Nanobody variants against Alteromonadales 8-oxo-dGTP diphosphatase

Target, 8-oxo-dGTP diphosphatase from Alteromonadales: MTSIIVNVAVGVIKKNNALFICKRANDQHQGGLWEFPGGKIEAGESVFRALKRELQEEIGITIFSSSELLTIKHDYDDKTVKLNVHVVSNFSGEAHGAEGQDNAWVSIDELDNYEFPAANVDIISAIKAKYI

Starting nanobody, numbered sequentially along the chain: QVQLVESGGGLVQAGGSLRLSCAASRSIPIPDVMGWYRQAPGKQRELVADIRRGGSTNYADSVKGRFTIARDNAKNTAYLQMNSLKPEDTAVYYCNAILYIYADITLWGQGTQVTVSS

A model of the two together, with the target as the first chain:
Amino acid sequence: MTSIIVNVAVGVIKKNNALFICKRANDQHQGGLWEFPGGKIEAGESVFRALKRELQEEIGITIFSSSELLTIKHDYDDKTVKLNVHVVSNFSGEAHGAEGQDNAWVSIDELDNYEFPAANVDIISAIKAKYI
Amino acid sequence: QVQLVESGGGLVQAGGSLRLSCAASRSIPIPDVMGWYRQAPGKQRELVADIRRGGSTNYADSVKGRFTIARDNAKNTAYLQMNSLKPEDTAVYYCNAILYIYADITLWGQGTQVTVSS
């Protein structure tokens, strides 16, 4: 059995008690789900370098550091998806939807008012465990 | 390792009913979308119905009012109740699941045959 590992960098952008989230684009099955910004880690790229690249592209900020929150691993048919989740508090620029996506700063207490993909549930739990 | 298992297909007379089940492996997260596609001989696979984890549904026009999709997230299972079956509903029905995980994952079952005799 051959398994391809897809590494993903996920950024929990924190300013005081608020987190920056983006709305997923609608598709034929559904729309309106929210998510933390992030994307695939490219070959030879560290989690931090991937976050720096993705966050500049997606939300227009330049990050200076990040710290690990958790790593999530899910096995599927012929691939494994690994989410490398980091908290980012040290950045410049104003976070916005640089790709035109809806976005919001949401307090940790209000996260339950937003619908997230199932894969993000453990991220939300880890945030609450660390900061509440 | 098979992550979606369909059951409930078979042969039925026109006007009859069948109930399809699709059990997702407990080793995967509860899918964000579950549903069924179907493919008749010589035709392209088409969406029949899907259902989001929160319960909202989508149906093909050809099955509205006759088919009902539901899911039980605790059992990681989706159900398709097919009533008032017609010969044109004859097809292989494939369970489908989608997980939104940055590199979205689409899973397919092996398919179950539904045959509606006139």
């Amino acid at each position: 059995m051959t398994s391809i590992i897809v590494n993903v960098a996920v950024g929990v952008i924190k300013k005081n008690n608020a987190l920056f989230i983006c709305k997923r684009a609608n598709d034929q099955h559904q729309g309106g789900l929210w998510e933390f910004p992030g994307g695939k880690i490219e070959a030879g790229e560290s989690v931090f370098r991937a976050l720096k690249r993705e966050l500049q592209e997606e939300i227009g900020i330049t990050i200076f550091s990040s710290s690990e929150l958790l790593t999530i691993k899910h096995d599927y048919d012929d691939k494994t998806v690994k989410l490398n989740v980091h908290v980012v508090s040290n950045f410049s620029g104003e976070a916005h939807g640089a790709e035109g996506q809806d976005n919001a700063w949401v307090s940790i207490d209000e996260l339950d008012n937003y619908e997230f993909p199932a894969a993000n549930v453990d991220i939300i739990s880890a945030i609450k465990a660390k900061y509440i | 390792q098979v992550q979606l298992v369909e059951s409930g297909g078979g042969l039925v007379q026109a006007g009859g009913s069948l109930r399809l089940s699709c059990a997702a492996s407990r080793s995967i997260p509860i899918p964000d979308v579950m549903g069924w596609y179907r493919q008749a001989p010589g035709k392209q696979r088409e969406l029949v119905a899907d259902i989001r984890r929160g319960g909202s549904t989508n149906y093909a026009d050809s099955v509205k009012g006759r088919f009902t999709i539901a899911r039980d997230n605790a059992k990681n299972t989706a159900y398709l109740q097919m009533n008032s079956l017609k010969p044109e509903d004859t097809a292989v029905y494939y369970c489908n699941a989608i997980l939104y995980i940055y590199a979205d994952i689409t899973l397919w079952g092996q398919g179950t045959q539904v045959t509606v005799s006139s």

All structures and effects on binding described here are inferred from computer predictions rather than measured.

Think of glycine in place of the binder's Pro29, lysine in place of Tyr102 and glycine in place of Asp104 as a large predicted downgrade to binding. In the parent sequence, Pro29 of CDR1 rests on the target's His74 and Tyr76. In CDR3, Tyr102 sits among the target's Val8, Val10, Gly38 and Leu83 and hydrogen-bonds to the Phe36 backbone, while Asp104 forms a salt bridge with target Arg24. The variant has no reliable pose, and no single replacement can be blamed.

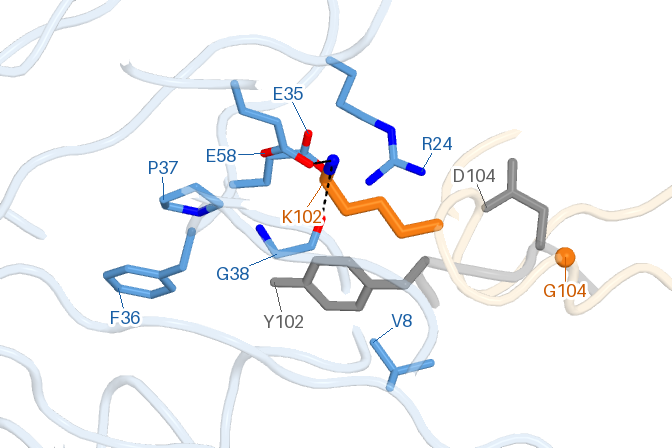
Lysine replaces Tyr102 and glycine Asp104 near target Val8, Arg24 and Phe36, with old side chains gray, new ones orange and target residues blue. Dashes in these pictures mark polar contacts in a single prediction; the text goes by what most predictions agree on, which may be fewer bonds.

With only methionine in place of Tyr102, the binder is predicted to bind less strongly. Methionine is hydrophobic, but it has neither a flat ring to lay against the target's valines nor a hydroxyl for the Phe36 backbone. It may fit this site poorly, though no dependable pose shows how.

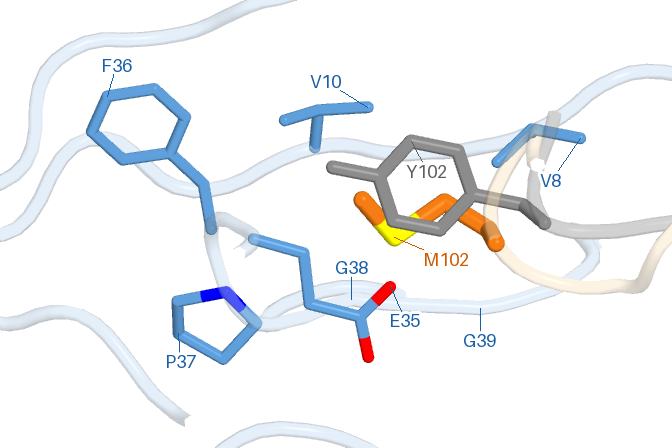
Methionine in place of Tyr102, near target Val8, Val10 and Phe36.

Tryptophan in place of Tyr102 may render the binder far less potent, according to the prediction. The pose is again uncertain. An aromatic side chain is evidently not enough, and the double ring is perhaps too bulky for the space by target Val8 and Gly38.

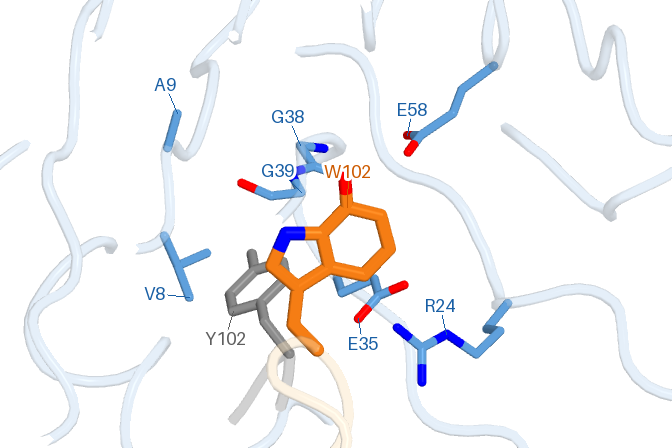
Tryptophan in place of Tyr102, near target Val8, Glu35 and Gly38.

Think of alanine in place of Tyr100, in CDR3, as a modelled downgrade. The tyrosine lies against the target's Arg24, Leu33 and Pro117 and hydrogen-bonds to Asp27 and Gln30. No pose is settled for alanine, but a methyl group probably cannot cover that surface.

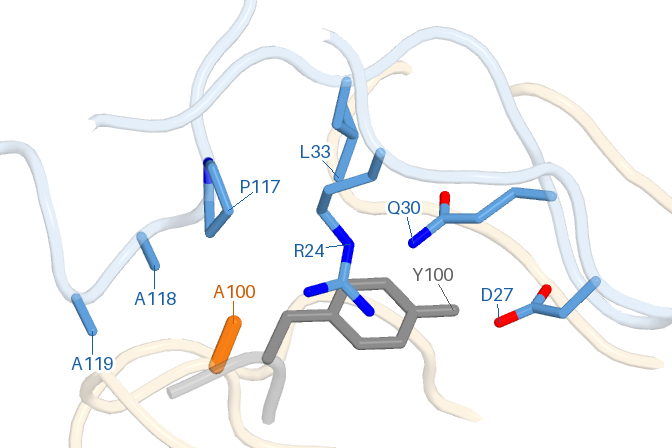
Alanine in place of Tyr100, laid onto the parent's pose near target Arg24, Leu33 and Pro117.

If the binder takes valine in place of Leu99, also in CDR3, it is expected to bind more strongly. Both side chains lean on target Tyr76, so the contacts do not explain the gain. This variant becomes the parent sequence.

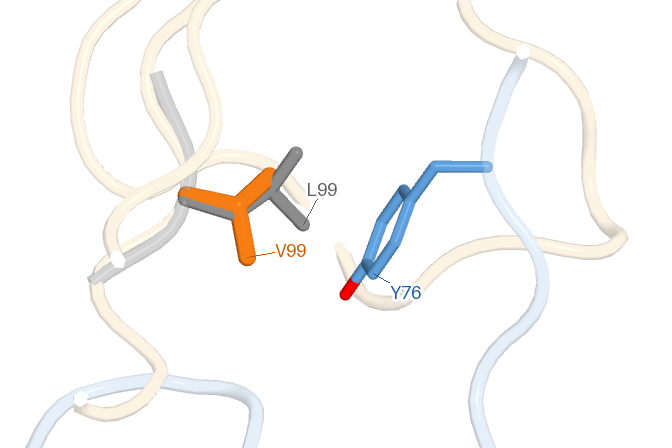
Valine in place of Leu99, beside target Tyr76.

Methionine in place of Ile28, valine in place of Asp32 and asparagine in place of Asp50 may together render the binder far less potent in the model. In CDR1, Ile28 contacts target Tyr76, and Asp32 lies against target Pro117 while hydrogen-bonding to the Ala118 backbone. Asp50 of CDR2 only grazes target His29. Valine's side chain cannot make that hydrogen bond, a plausible cost, but the variant has no clear pose and the effects cannot be separated.

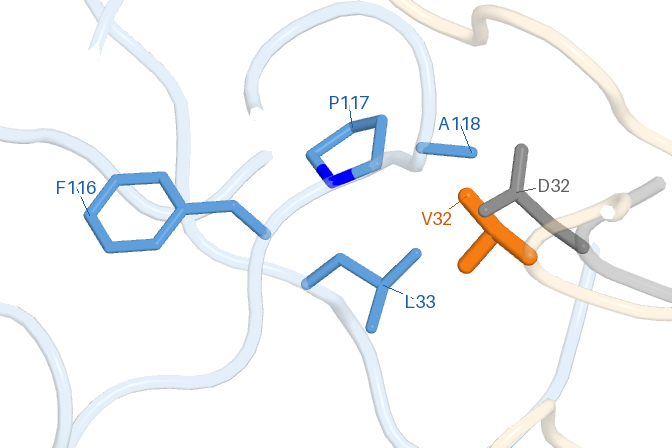
Valine in place of Asp32, near target Pro117 and Ala118.

Think of tyrosine in place of Arg53, serine in place of Asp104 and asparagine in place of Leu107 as a large computed downgrade. Arg53 of CDR2 hydrogen-bonds to the target's Phe116 backbone and rests on Ala118, whereas Leu107 of CDR3 just brushes target Asp77. Removing Arg53 along with the Asp104 salt bridge may cost two polar anchors at once, although no trustworthy pose emerges.

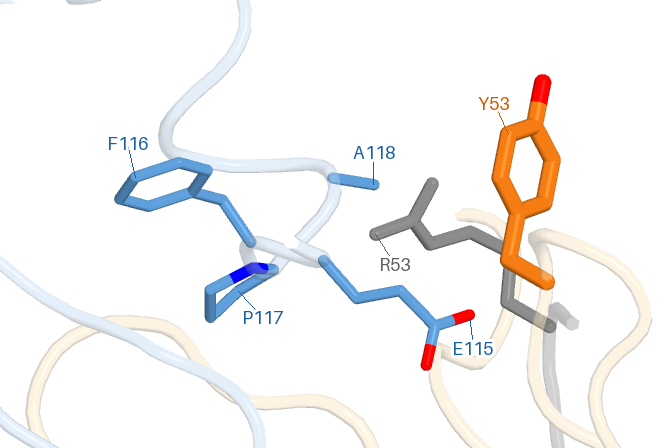
Tyrosine in place of Arg53, near target Phe116 and Ala118.

With serine in place of Asp104 alone, the binder is predicted to bind less strongly. The short, neutral serine hardly reaches target Arg24, which suggests that the charge pair matters. The loss is smaller than in the preceding variant, so the replacements at 53 and 107 probably add a cost between them.

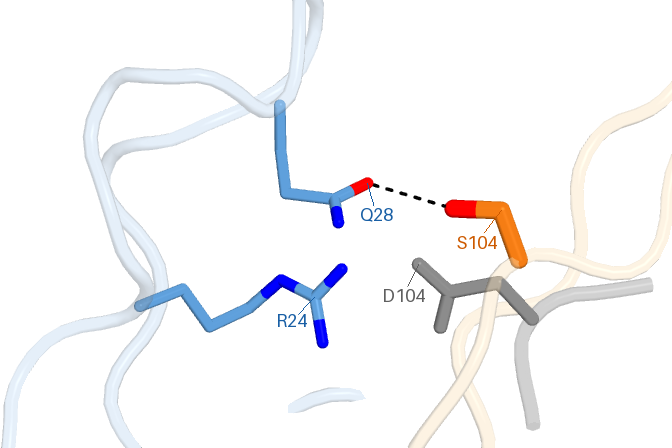
Serine in place of Asp104, near target Arg24 and Gln28.

Methionine in place of Ile30, in CDR1, may leave the binder about equally potent, as modelled. Either residue only skims target Ala118, so little seems to depend on this contact. The parent sequence keeps isoleucine.

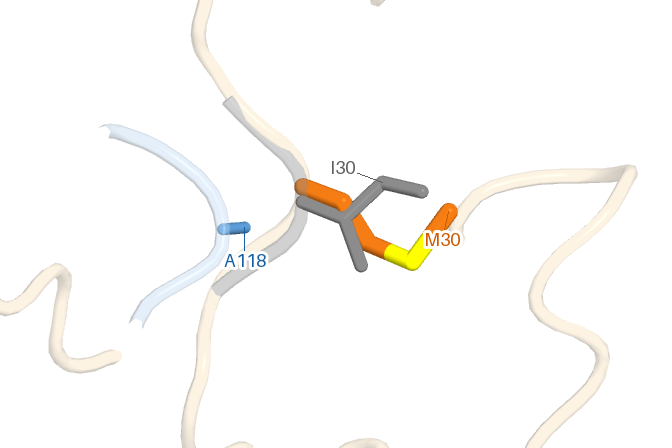
Methionine in place of Ile30, beside target Ala118.

Think of isoleucine in place of Pro29, isoleucine in place of Ala103 and glutamate in place of Thr106 as a predicted upgrade. Ile29 keeps proline's contacts with the target's His74, Ala118 and Ala119 but gives up Tyr76. In CDR3, Ala103 scarcely reaches the target's Val6, Lys40 and Val81, whereas the larger Ile103 packs against all three. Position 106 has no lasting contact either way. Filling the gap at 103 is an appealing explanation, but it is not tested alone. All three replacements enter the parent sequence.

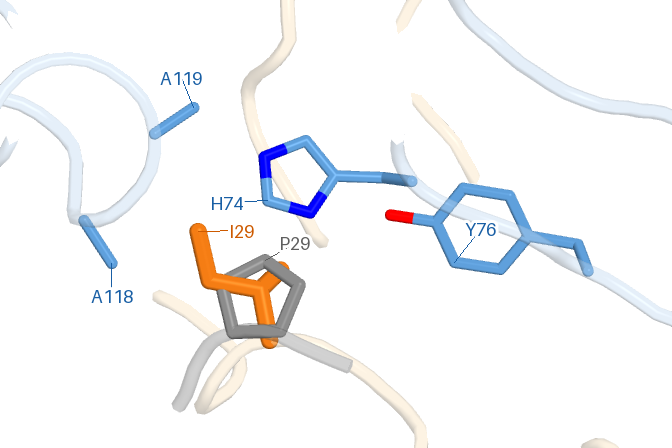
Isoleucine in place of Pro29, near target His74, Tyr76, Ala118 and Ala119.

If the binder takes tyrosine in place of Asp32, asparagine in place of Tyr100 and valine in place of Ile105, it is expected to bind far less strongly. Tyr32 makes no steady contact, and Asn100 trades the ring's broad packing for a hydrogen bond to target Arg24. Val105 in CDR3 still meets target Tyr76 and Lys79. The pose shifts, so that Arg53 leaves target Phe116 and Ala118 and the binder's Gln1 reaches target Tyr76 and Asp77. The losses at 32 and 100 are the likelier causes.

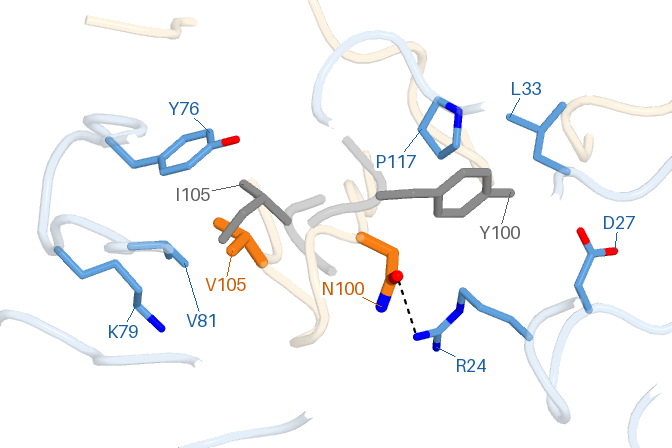
Asparagine in place of Tyr100 and valine in place of Ile105, near target Arg24, Tyr76 and Lys79.

Alanine in place of Gly54, histidine in place of Tyr100 and threonine in place of Ile103 may render the binder far less potent by prediction. Gly54 of CDR2 has only a marginal contact with target Glu115. The other two replacements put smaller, more polar side chains on largely nonpolar surfaces of the target, which could explain the loss, though the pose is too uncertain to tell.

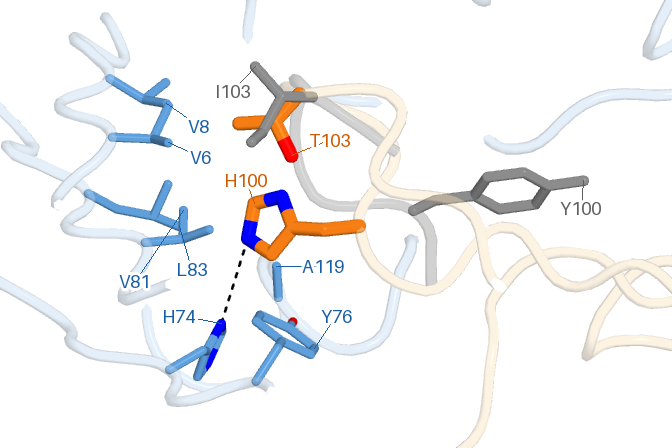
Histidine in place of Tyr100 and threonine in place of Ile103, with target Val6, Val81 and Ala119.

Think of serine in place of Val99 as a modelled upgrade. Both residues make only glancing contact with target Tyr76, but the neighbouring Ile101 now packs against that ring. A smaller residue at 99 may let CDR3 settle more closely, which would also fit the earlier gain with valine. Ser99 joins the parent sequence.

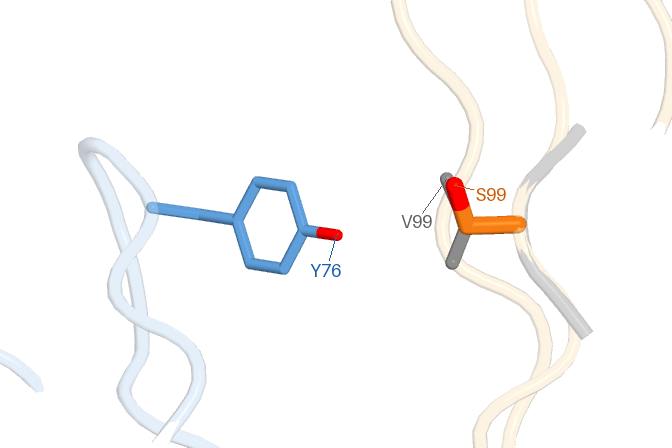
Serine in place of Val99, beside target Tyr76.

With serine in place of Tyr100, the binder is predicted to bind less strongly. Serine retains a hydrogen bond to target Gln30 and contact with Pro117, but loses Arg24 and Leu33. As with alanine, the missing ring seems to be the problem, and a hydroxyl does not make up for it.

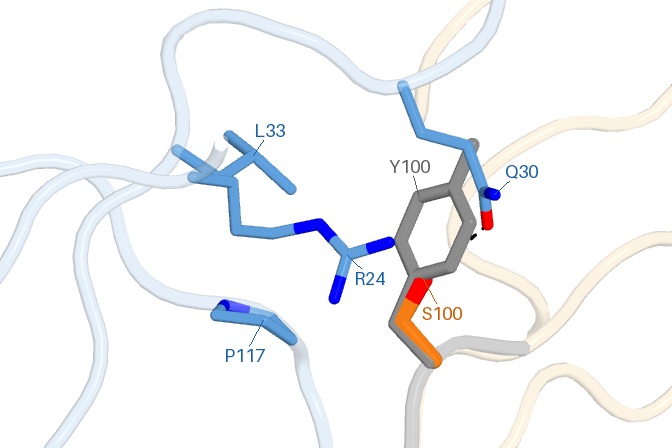
Serine in place of Tyr100, near target Arg24, Gln30, Leu33 and Pro117.

Isoleucine in place of Asp32 may render the binder far less potent in the model. It leaves target Pro117 and the Ala118 backbone and lies against target His29 instead. The pose moves, pulling the binder's Ile28 off target Tyr76 and Ile29 off target His74 and Ala118. This single replacement suggests that the aspartate's hydrogen bond holds CDR1 in position.

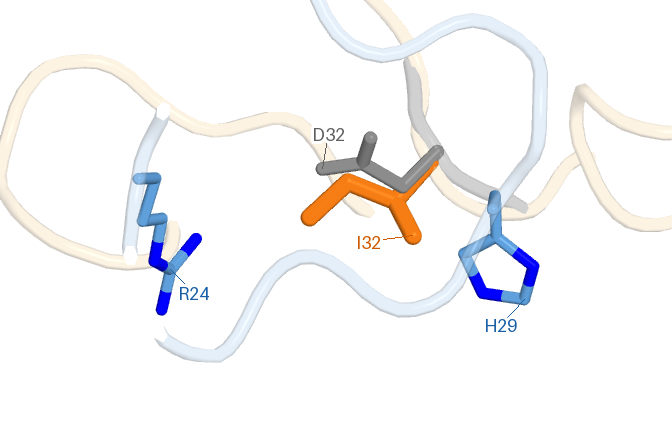
Isoleucine in place of Asp32, with the old binder laid onto the new pose near target Arg24 and His29.

Think of phenylalanine in place of Tyr100, leucine in place of Ile101 and glycine in place of Tyr102 as roughly neutral for predicted binding. Phe100 loses target Gln30 but still covers Arg24, Leu33 and Pro117, consistent with the ring mattering most. Leu101 keeps the target's His74, Tyr76 and Val81 while losing Leu83 and Ala119. Gly102 gives up nearly all the tyrosine's contacts, and small gains by the binder's Gln3 and Ile105 do not clearly explain why this is tolerated. Perhaps an empty site costs less than a badly filled one. The parent sequence is unchanged.

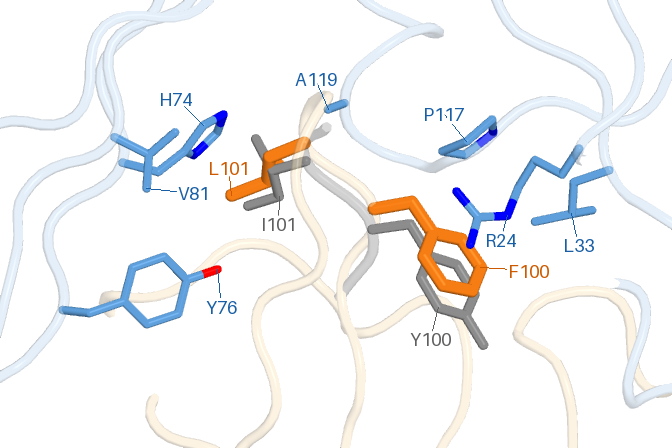
Leucine in place of Ile101 and phenylalanine in place of Tyr100, near target Arg24, His74, Val81 and Pro117.

If the binder takes threonine in place of Arg52, in CDR2, it is expected to bind less strongly. Arginine lies along the target's Gln30 and Gly31 and hydrogen-bonds to the Gln30 backbone. Threonine instead meets target His29 and Leu33 and hydrogen-bonds to Glu115, while the binder's Ile29 loses target Ala118 and Ala119 and Ile101 loses target His74. Arginine's reach and hydrogen bonding may help seat the other loops.

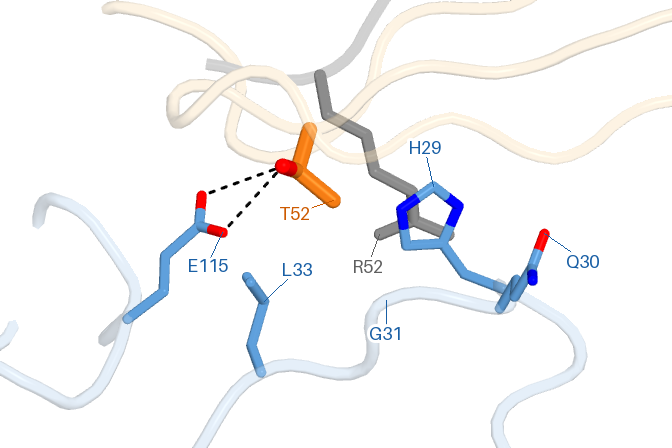
Threonine in place of Arg52, near target His29, Gln30, Leu33 and Glu115.

Lysine in place of Arg52, tryptophan in place of Tyr100 and phenylalanine in place of Tyr102 may render the binder far less potent, as computed. Each looks conservative, yet lysine lacks the guanidinium group, tryptophan adds bulk, and phenylalanine lacks the hydroxyl with which Tyr102 can bond to the target's Phe36 backbone and Asn120. With no reliable pose, their shares of the loss are unknown.

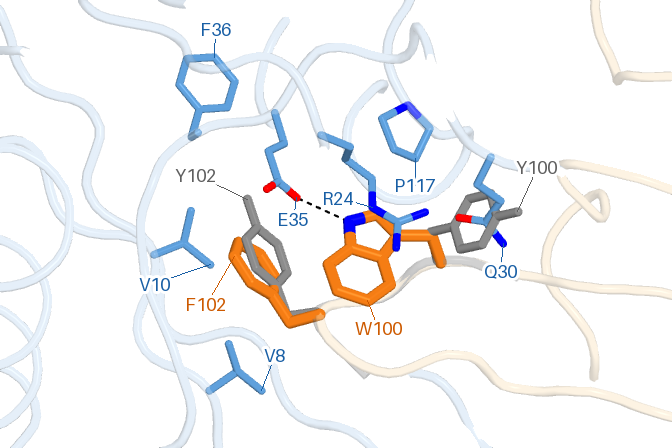
Phenylalanine in place of Tyr102 and tryptophan in place of Tyr100, near target Val8, Arg24, Phe36 and Pro117.

The best design carries Ile29, Ser99, Ile103 and Glu106. It is predicted to bind far better than the starting nanobody, with moderate confidence in the modelled interface.

Final sequence: QVQLVESGGGLVQAGGSLRLSCAASRSIIIPDVMGWYRQAPGKQRELVADIRRGGSTNYADSVKGRFTIARDNAKNTAYLQMNSLKPEDTAVYYCNAISYIYIDIELWGQGTQVTVSS

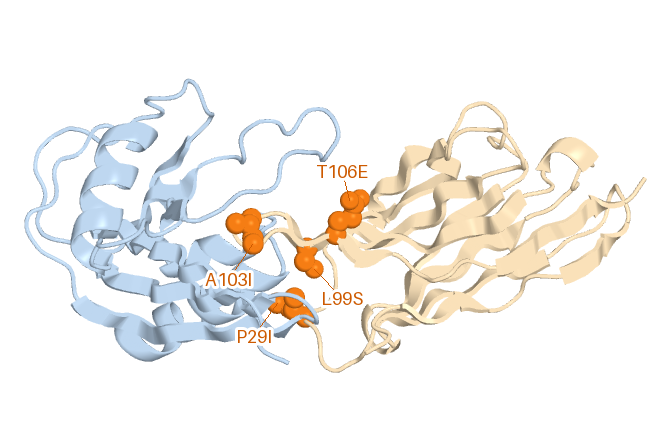
The final complex, with the target pale blue, the binder pale orange and side chains that differ from the start as orange spheres.

The predictions favor a CDR3 that lays a tyrosine-sized ring at position 100 over the target's Arg24, Leu33 and Pro117, and an aliphatic residue at 101 against target His74, Tyr76 and Val81. Tyrosine is the best-supported choice at 102, although glycine is tolerated in one combination. Position 99 does best small. Isoleucines at 29 and 103 suit the nonpolar patches around target Ala118 and Val6, but they are supported only jointly, together with Glu106.

Around this core, the predictions favor keeping the binder's polar anchors: Asp32 at the target's Ala118 backbone, Arg52 at its Gln30 backbone, Asp104 paired with its Arg24 and, less certainly, Arg53 at its Phe116 backbone. They argue against hydrophobic residues at 32, small residues at 100, methionine or tryptophan at 102, threonine at 52 and removing the charge at 104.